# Interface edits in a nanobody designed against a VOC family protein

The nanobody covered a patch of β-strands and flanking loops on its target, a VOC family protein from Alphaproteobacteria. This surface mixed hydrophobic side chains with threonines, charged residues and accessible backbone groups. All structures and binding outcomes were computed, and none was measured.

Target sequence: MDIINHIEIGVADVAASRRFYEAVLAPLGLSLVVSVDPARTARGTPRYGFGRDGYPVFWIHGEEDTGRPIHVAFTAVTRAQVDAVHAAALATGGTDTGAPGIRERYHPRYYAAFVLDPDGNNLEAVCQSA

Starting nanobody sequence: EVQLVESGGGVVQPGGSLRLSCAASGFAISKGFMYWYRQAAGIERELIARITPVGILYYVDSVKGRFTISRDNSENTMYLQMNSLRAEDTGLYYCAKRDIYDRGNYSLIWGQGTLVTVSS

Here is the predicted structure of the unmutated complex.
Amino acid sequence: MDIINHIEIGVADVAASRRFYEAVLAPLGLSLVVSVDPARTARGTPRYGFGRDGYPVFWIHGEEDTGRPIHVAFTAVTRAQVDAVHAAALATGGTDTGAPGIRERYHPRYYAAFVLDPDGNNLEAVCQSA
Amino acid sequence: EVQLVESGGGVVQPGGSLRLSCAASGFAISKGFMYWYRQAAGIERELIARITPVGILYYVDSVKGRFTISRDNSENTMYLQMNSLRAEDTGLYYCAKRDIYDRGNYSLIWGQGTLVTVSS
């Protein structure tokens, strides 16, 4: 049971961020599972929920200021998934802030990549499995 | 060494326009997260506009529709076009660059600022 049920972030360009997160989360087995009609939102922009098995665990929306950047780390099961997230991010407008590799300073098996999303939020994919 | 030099500030009447420039050196402006901040007397610097490397724009609500951030990559220069200026727009205007280090953590590299005064 995960203690964090879901995360929601505000983004400046919902369409660009949707393309980014569709690409970046797919290697982790997440996909777009919920869309909220723009007519039902506060600013007339869509809300998109990404997850698996129909349950959205990561949301983007245009209803709030983008504020200060946040840091989110997604768990990957394999190192190949970390590599795929990093490559997908760079192909869809992300900014490289840490190529896939071991972060020995944290842990000998801590294999991670870091990218900025279109708004400058710091995304990490991390695999700690052997 | 990264350096940012603002220019274009001055005195203007309410409803007037100004264009600020931020000349960048030591990096390609097209690859940076670039910002305009302003600071009125006695308060903290306020983020007012941002342009990302891929051209995604952000504006604070108080300037949306009146200010336009842009860049000229061949001149390595960022701009802020300020229209329909109001007295509350008075302040020091700074350009800034995100200096990204360790795991995507960051600080800002600042210019020295250019003064904008909106008064009758």
């Amino acid at each position: 049971m995960d203690i964090i049920n879901h995360i929601e972030i505000g983004v400046a360009d919902v369409a660009a961020s949707r393309r980014f997160y569709e690409a970046v989360l797919a290697p982790l087995g997440l996909s777009l599972v919920v869309s909220v009609d723009p007519a039902r939102t506060a600013r007339g922009t869509p809300r998109y929920g990404f997850g698996r098995d129909g349950y959205p665990v990561f949301w983007i929306h245009g209803e709030e200021d983008t504020g200060r950047p946040i840091h989110v780390a997604f768990t990957a099961v394999t190192r190949a998934q970390v590599d795929a997230v990093h490559a997908a991010a760079l192909a869809t407008g992300g900014t490289d802030t840490g190529a896939p590799g071991i972060r020995e300073r944290y842990h000998p098996r801590y294999y991670a990549a870091f990218v900025l999303d279109p708004d400058g939020n710091n995304l990490e994919a991390v695999c700690q499995s052997a | 060494e990264v350096q940012l030099v603002e220019s274009g500030g001055g005195v203007v009447q309410p409803g007037g326009s100004l264009r600020l420039s931020c000349a960048a050196s030591g990096f390609a402006i097209s690859k940076g997260f670039m910002y305009w901040y302003r600071q009125a007397a006695g308060i903290e610097r306020e983020l007012i506009a941002r342009i990302t490397p891929v051209g995604i724009l952000y504006y604070v609500d108080s300037v949306k529709g009146r200010f336009t951030i842009s860049r000229d990559n061949s001149e390595n220069t960022m701009y802020l076009q300020m229209n329909s200026l109001r007295a509350e727009d008075t302040g020091l205007y700074y350009c800034a660059k995100r200096d990204i280090y360790d795991r995507g953590n960051y600080s800002l590299i600042w210019g020295q600022g250019t003064l904008v005064t909106v008064s009758s």

Numbering runs sequentially along each chain and follows no antibody scheme. In the starting model, binder Phe33, Arg98 and Ile100 gathered around target Leu116, while binder Arg50 paired with target Asp119. Each design was built on and compared with the best one so far, called the incumbent.

## Y58S + D102E

Adding Y58S + D102E to the binder was predicted to make binding tighter. In CDR3, Asp102 had lacked a stable partner, whereas Glu102 formed a salt bridge with target Arg103, lay against target Phe114 and made a backbone hydrogen bond to target Asn122. The extra methylene plausibly brought the carboxylate within reach of the arginine. In CDR2, Ser58 gave up the tyrosine's contact with target Thr66 and only grazed target Ala12. Both edits were carried forward, although this design could not separate their effects.

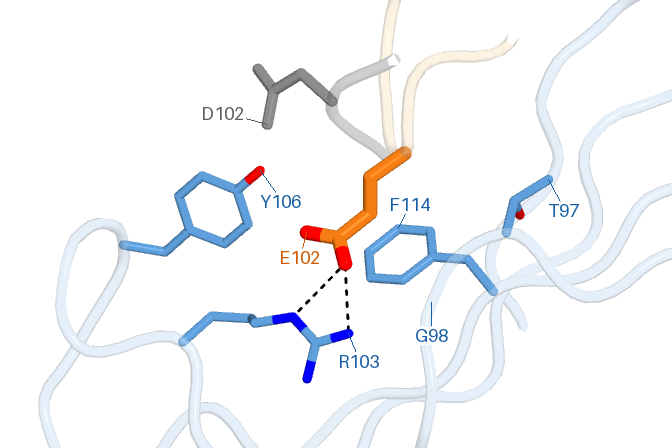
D102E is shown near target Arg103 and Phe114, with the old side chain in gray, the new one in orange and target residues in blue. Only one of the repeated predictions is pictured each time, with dashes for its possible hydrogen bonds; the description keeps to bonds found in a majority of the models.

## F33L + R98Y

With F33L + R98Y, binding was expected to be far poorer. Phe33 in CDR1 had rested on target Leu116 and Pro118 through Gly120, and Arg98 in CDR3 had touched the same leucine and hydrogen-bonded to the target Gly120 backbone. The variant could not be placed reliably. Loss of the aromatic face, the flexible hydrogen-bond donor or both may have been responsible.

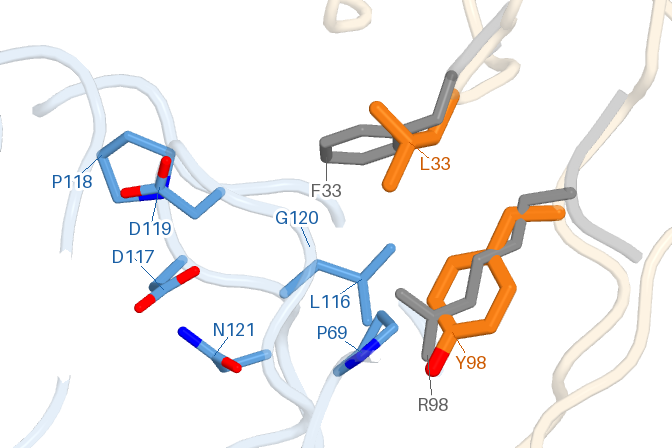
F33L + R98Y is shown with target Pro69, Leu116 and Gly120.

## I100Y + R103H

The I100Y + R103H design came out behind the incumbent in the prediction. In CDR3, Ile100 had leaned on target Thr97, while binder Arg103 had contacted target Tyr106 and hydrogen-bonded to target Tyr110. No dependable arrangement emerged for the two new rings, so the cause remained unresolved.

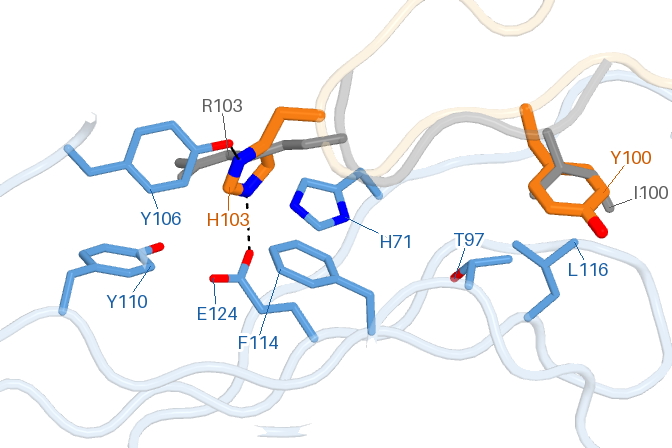
I100Y + R103H is shown with target Thr97, Tyr106 and Tyr110.

## E102D

Predicted affinity after E102D was reduced. This reversion kept the charge but shortened the side chain that had reached target Arg103 and Phe114. Although the variant's placement was uncertain, the single edit supported the inference that length mattered here, and binder Glu102 was retained.

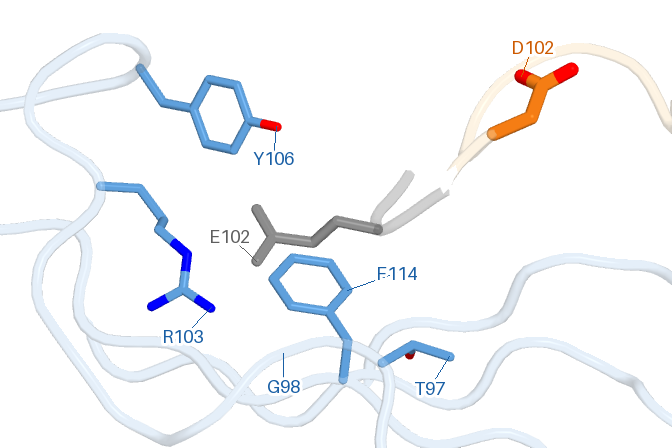
E102D is laid onto the earlier design's pose, beside target Arg103 and Phe114.

## K31Q + F33H

With K31Q + F33H, the binder's modelled hold on the target loosened greatly. In CDR1, Lys31 had made no persistent contact, whereas Phe33 had covered the patch around target Leu116. A smaller, more polar histidine might suit that patch poorly, but the edits were not separated and the variant's geometry was unreliable.

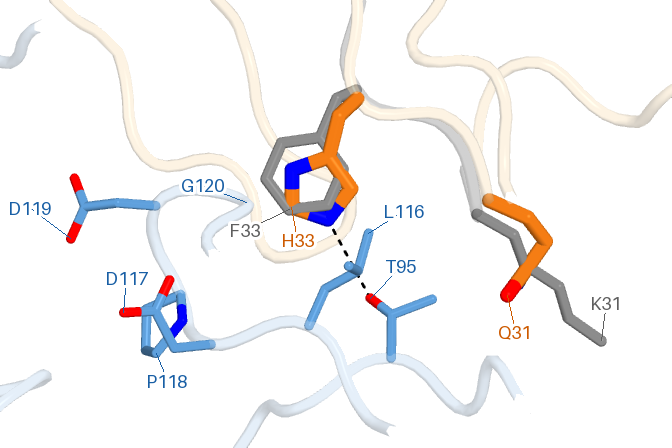
K31Q + F33H is shown with target Thr95, Leu116 and Pro118.

## R50V + P53H

Adding R50V + P53H was predicted to make binding much weaker. In CDR2, Arg50 had held target Asp119 through a salt bridge and a hydrogen bond to its backbone, neither of which a valine side chain can supply. Binder Pro53 had only brushed target Thr95, though it may have shaped the loop. No trustworthy complex was obtained to distinguish these explanations.

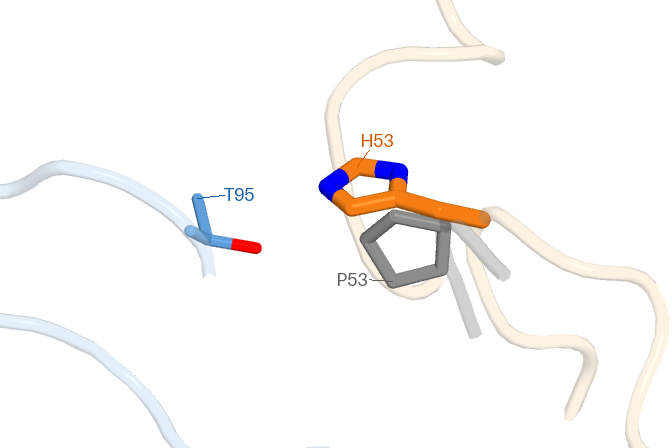
P53H is laid onto the earlier design's pose, beside target Thr95.

## R103G

When R103G was made, the computed binding was better. Binder Arg103 had extended to target Tyr106 and Tyr110. Gly103 instead formed a main-chain hydrogen bond with the backbone of target Thr97 and another with target Asn122. Neighboring binder Glu102 kept its salt bridge but lost its packing and its own bond to Asn122. Removing the side chain probably let CDR3 settle against the target's strands, and this design became the incumbent.

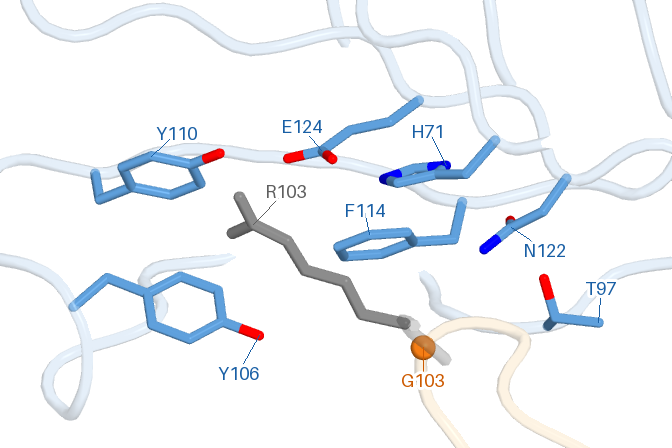
R103G is shown with target Thr97, Tyr106, Tyr110 and Asn122.

## Y106A

The Y106A design was predicted to fall far behind the incumbent. In CDR3, Ala106 still touched target Pro69, as the tyrosine had. However, binder Gly103 lost both of its hydrogen bonds, even as binder Glu102 regained its packing. The large ring may therefore have braced the loop as well as covering the proline.

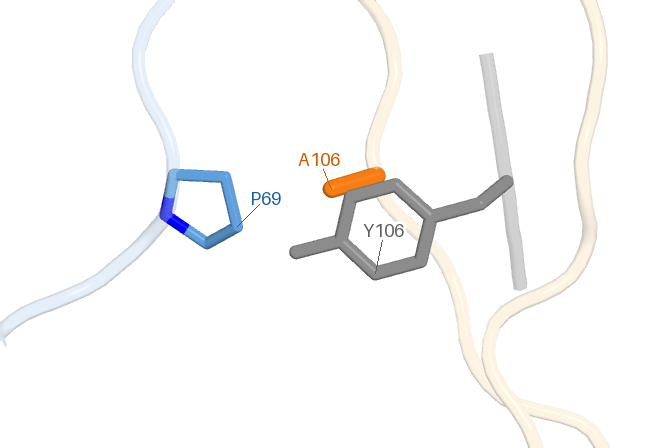
Y106A is shown with target Pro69.

## S58Y + N105G

Predicted affinity after S58Y + N105G was improved. Binder Ser58 had scarcely reached the target, whereas the restored tyrosine lay along target Asp65, Thr66 and Gly67 and hydrogen-bonded to the Thr66 backbone. In CDR3, Gly105 gave up the asparagine's marginal contact with target Asn122. Binder Phe33, Leu47 and Thr52 also gained contacts with target Thr95, Gly67 and Asp119, respectively. The ring's broader coverage, the glycine's freedom or both could have helped, and the pair was carried forward.

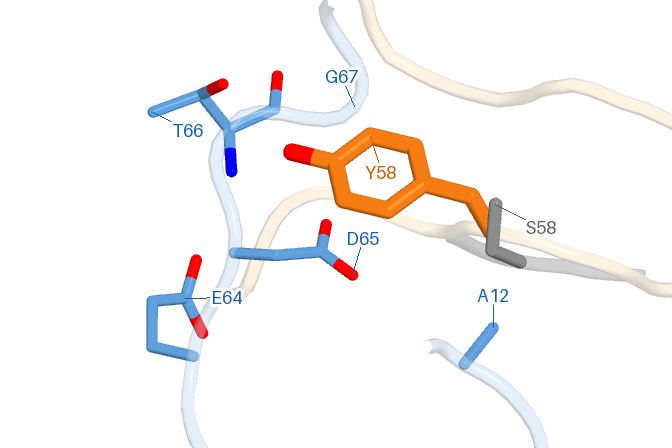
S58Y is shown with target Asp65, Thr66 and Gly67.

## I56L + Y101R

With I56L + Y101R, the modelled hold was essentially unchanged. Leu56 in CDR2 kept the isoleucine's contacts with target Asp13 and Pro118 and added Ala12. Position 101 in CDR3 only skimmed target Thr97 with either side chain. Elsewhere, binder Gly104 gained a backbone hydrogen bond to target Asn122 while binder Val54 and Ile100 lost packing, changes that may have offset one another. The incumbent was kept.

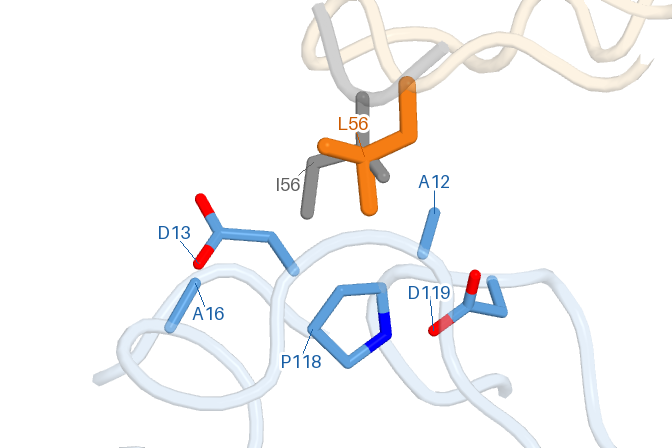
I56L is shown with target Ala12, Asp13 and Pro118.

## T52Y + G103I

Adding T52Y + G103I was expected to weaken binding sharply. Thr52 in CDR2 had sat against target Asp119, and binder Gly103 had bonded to target Thr97 and Asn122. Both edits put bulk where small residues had approached the target closely. Crowding was thus plausible, although the variant gave no reliable structure to confirm it.

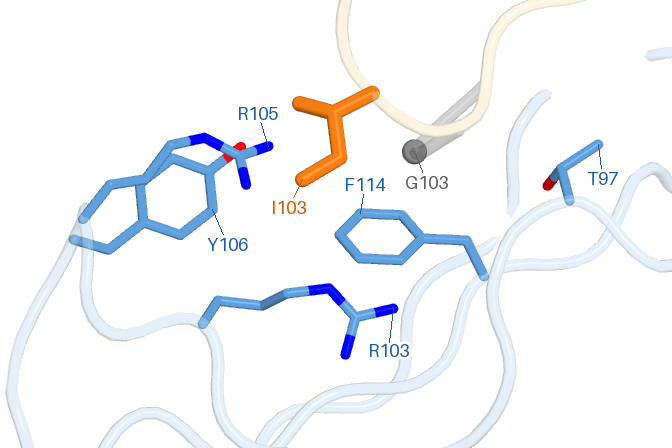
G103I is laid onto the earlier design's pose, near target Thr97, Arg103 and Phe114.

## F33H + R50H

When F33H + R50H was made, predicted binding was far poorer. Binder Phe33 had contacted target Thr95, Leu116 and Gly120, and binder Arg50 had paired with target Asp119. Histidine is more polar than phenylalanine and, unlike arginine, short and mostly neutral, so it may have failed in either role. The new side chains could not be located with confidence.

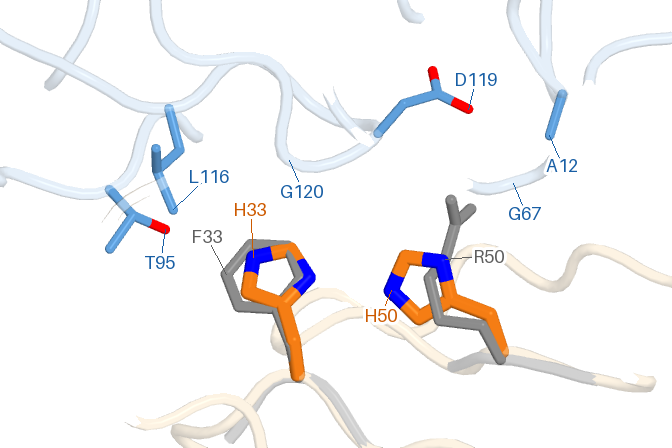
F33H + R50H is laid onto the earlier design's pose, near target Leu116, Asp119 and Gly120.

## R98N + G104N

The R98N + G104N design was computed to lie far behind the incumbent. Binder Arg98 had touched target Pro69 and hydrogen-bonded to the target Gly120 backbone, while binder Gly104 had lightly met target Thr97 and Asn122. Asparagine may have been too short at the first CDR3 position or too bulky at the second, but the binding geometry remained uncertain.

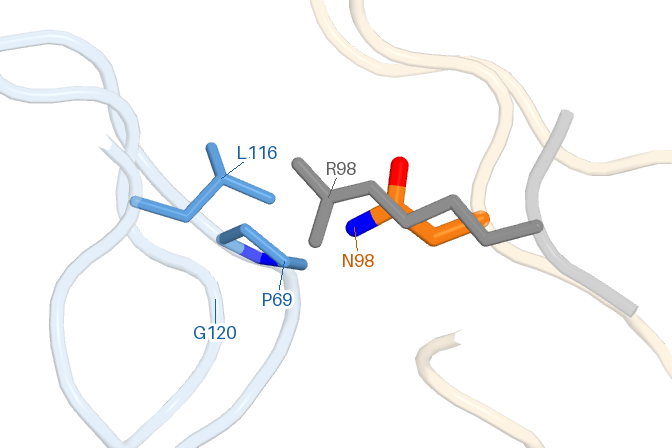
R98N is shown with target Pro69, Leu116 and Gly120.

## I56V

Predicted affinity after I56V was about the same. The smaller side chain still met target Asp13 and Pro118, and binder Thr52 and Val54 gained contacts with that proline. Position 56 appeared to tolerate several aliphatic shapes, and the edit was not carried forward.

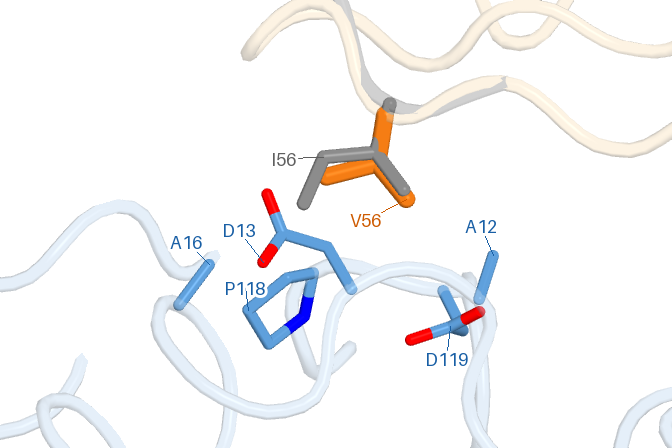
I56V is shown with target Asp13 and Pro118.

## I100S

With I100S, the predicted hold loosened greatly. Binder Ile100 had rested on target Thr97, whereas serine made only glancing contact with that residue and target Leu116. Farther away, binder Thr52 lost its contact with target Asp119, and binder Tyr58 lost its bond to target Thr66 and its contact with Gly67. The isoleucine's nonpolar bulk may have helped seat the whole binder, and it was retained.

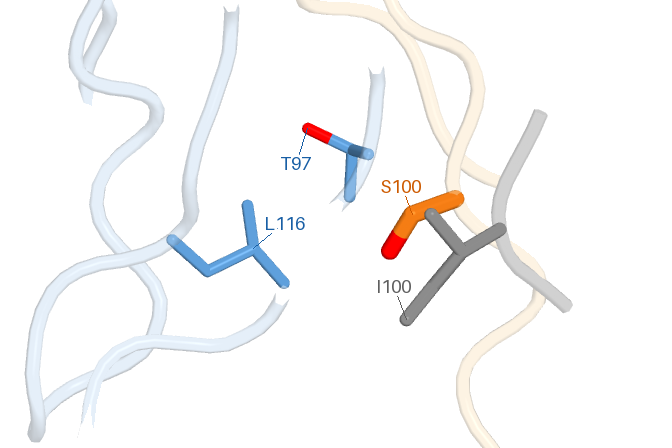
I100S is shown with target Thr97 and Leu116.

## D102E + R103G + N105G

The best design overall arose at the S58Y + N105G step. With Tyr58 restored, it differed from the start by D102E + R103G + N105G. It was predicted to bind far better than the starting nanobody, with moderate confidence in the modelled interface.

Final nanobody sequence: EVQLVESGGGVVQPGGSLRLSCAASGFAISKGFMYWYRQAAGIERELIARITPVGILYYVDSVKGRFTISRDNSENTMYLQMNSLRAEDTGLYYCAKRDIYEGGGYSLIWGQGTLVTVSS

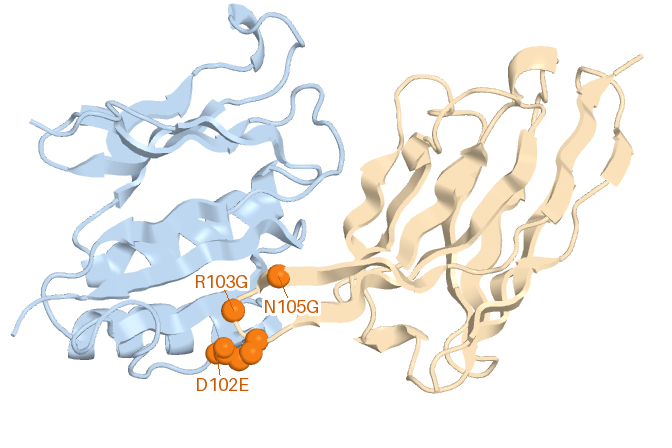
The whole final complex is shown with the target in pale blue, the binder in pale orange and the side chains that differ from the start as orange spheres.

The predictions favored a binder with nonpolar bulk at position 100 against target Thr97, a tyrosine at 106 over target Pro69 and a glutamate at 102 long enough to reach target Arg103. They also favored glycine at binder position 103, whose backbone could bond to target Thr97 and Asn122. Single edits supported each of these preferences.

Paired edits suggested, less directly, that the binder should keep aromatic Phe33 over target Leu116, cationic Arg50 at target Asp119 and long Arg98 at the target Gly120 backbone. Binder Tyr58, lying along the loop around target Thr66, was favored together with Gly105, while position 56 accepted isoleucine, leucine or valine. The predictions disfavored trimming binder positions 100, 102 or 106, as well as designs that replaced Phe33, Arg50 or Arg98 or added bulk at the closely approaching positions 52, 103 and 104.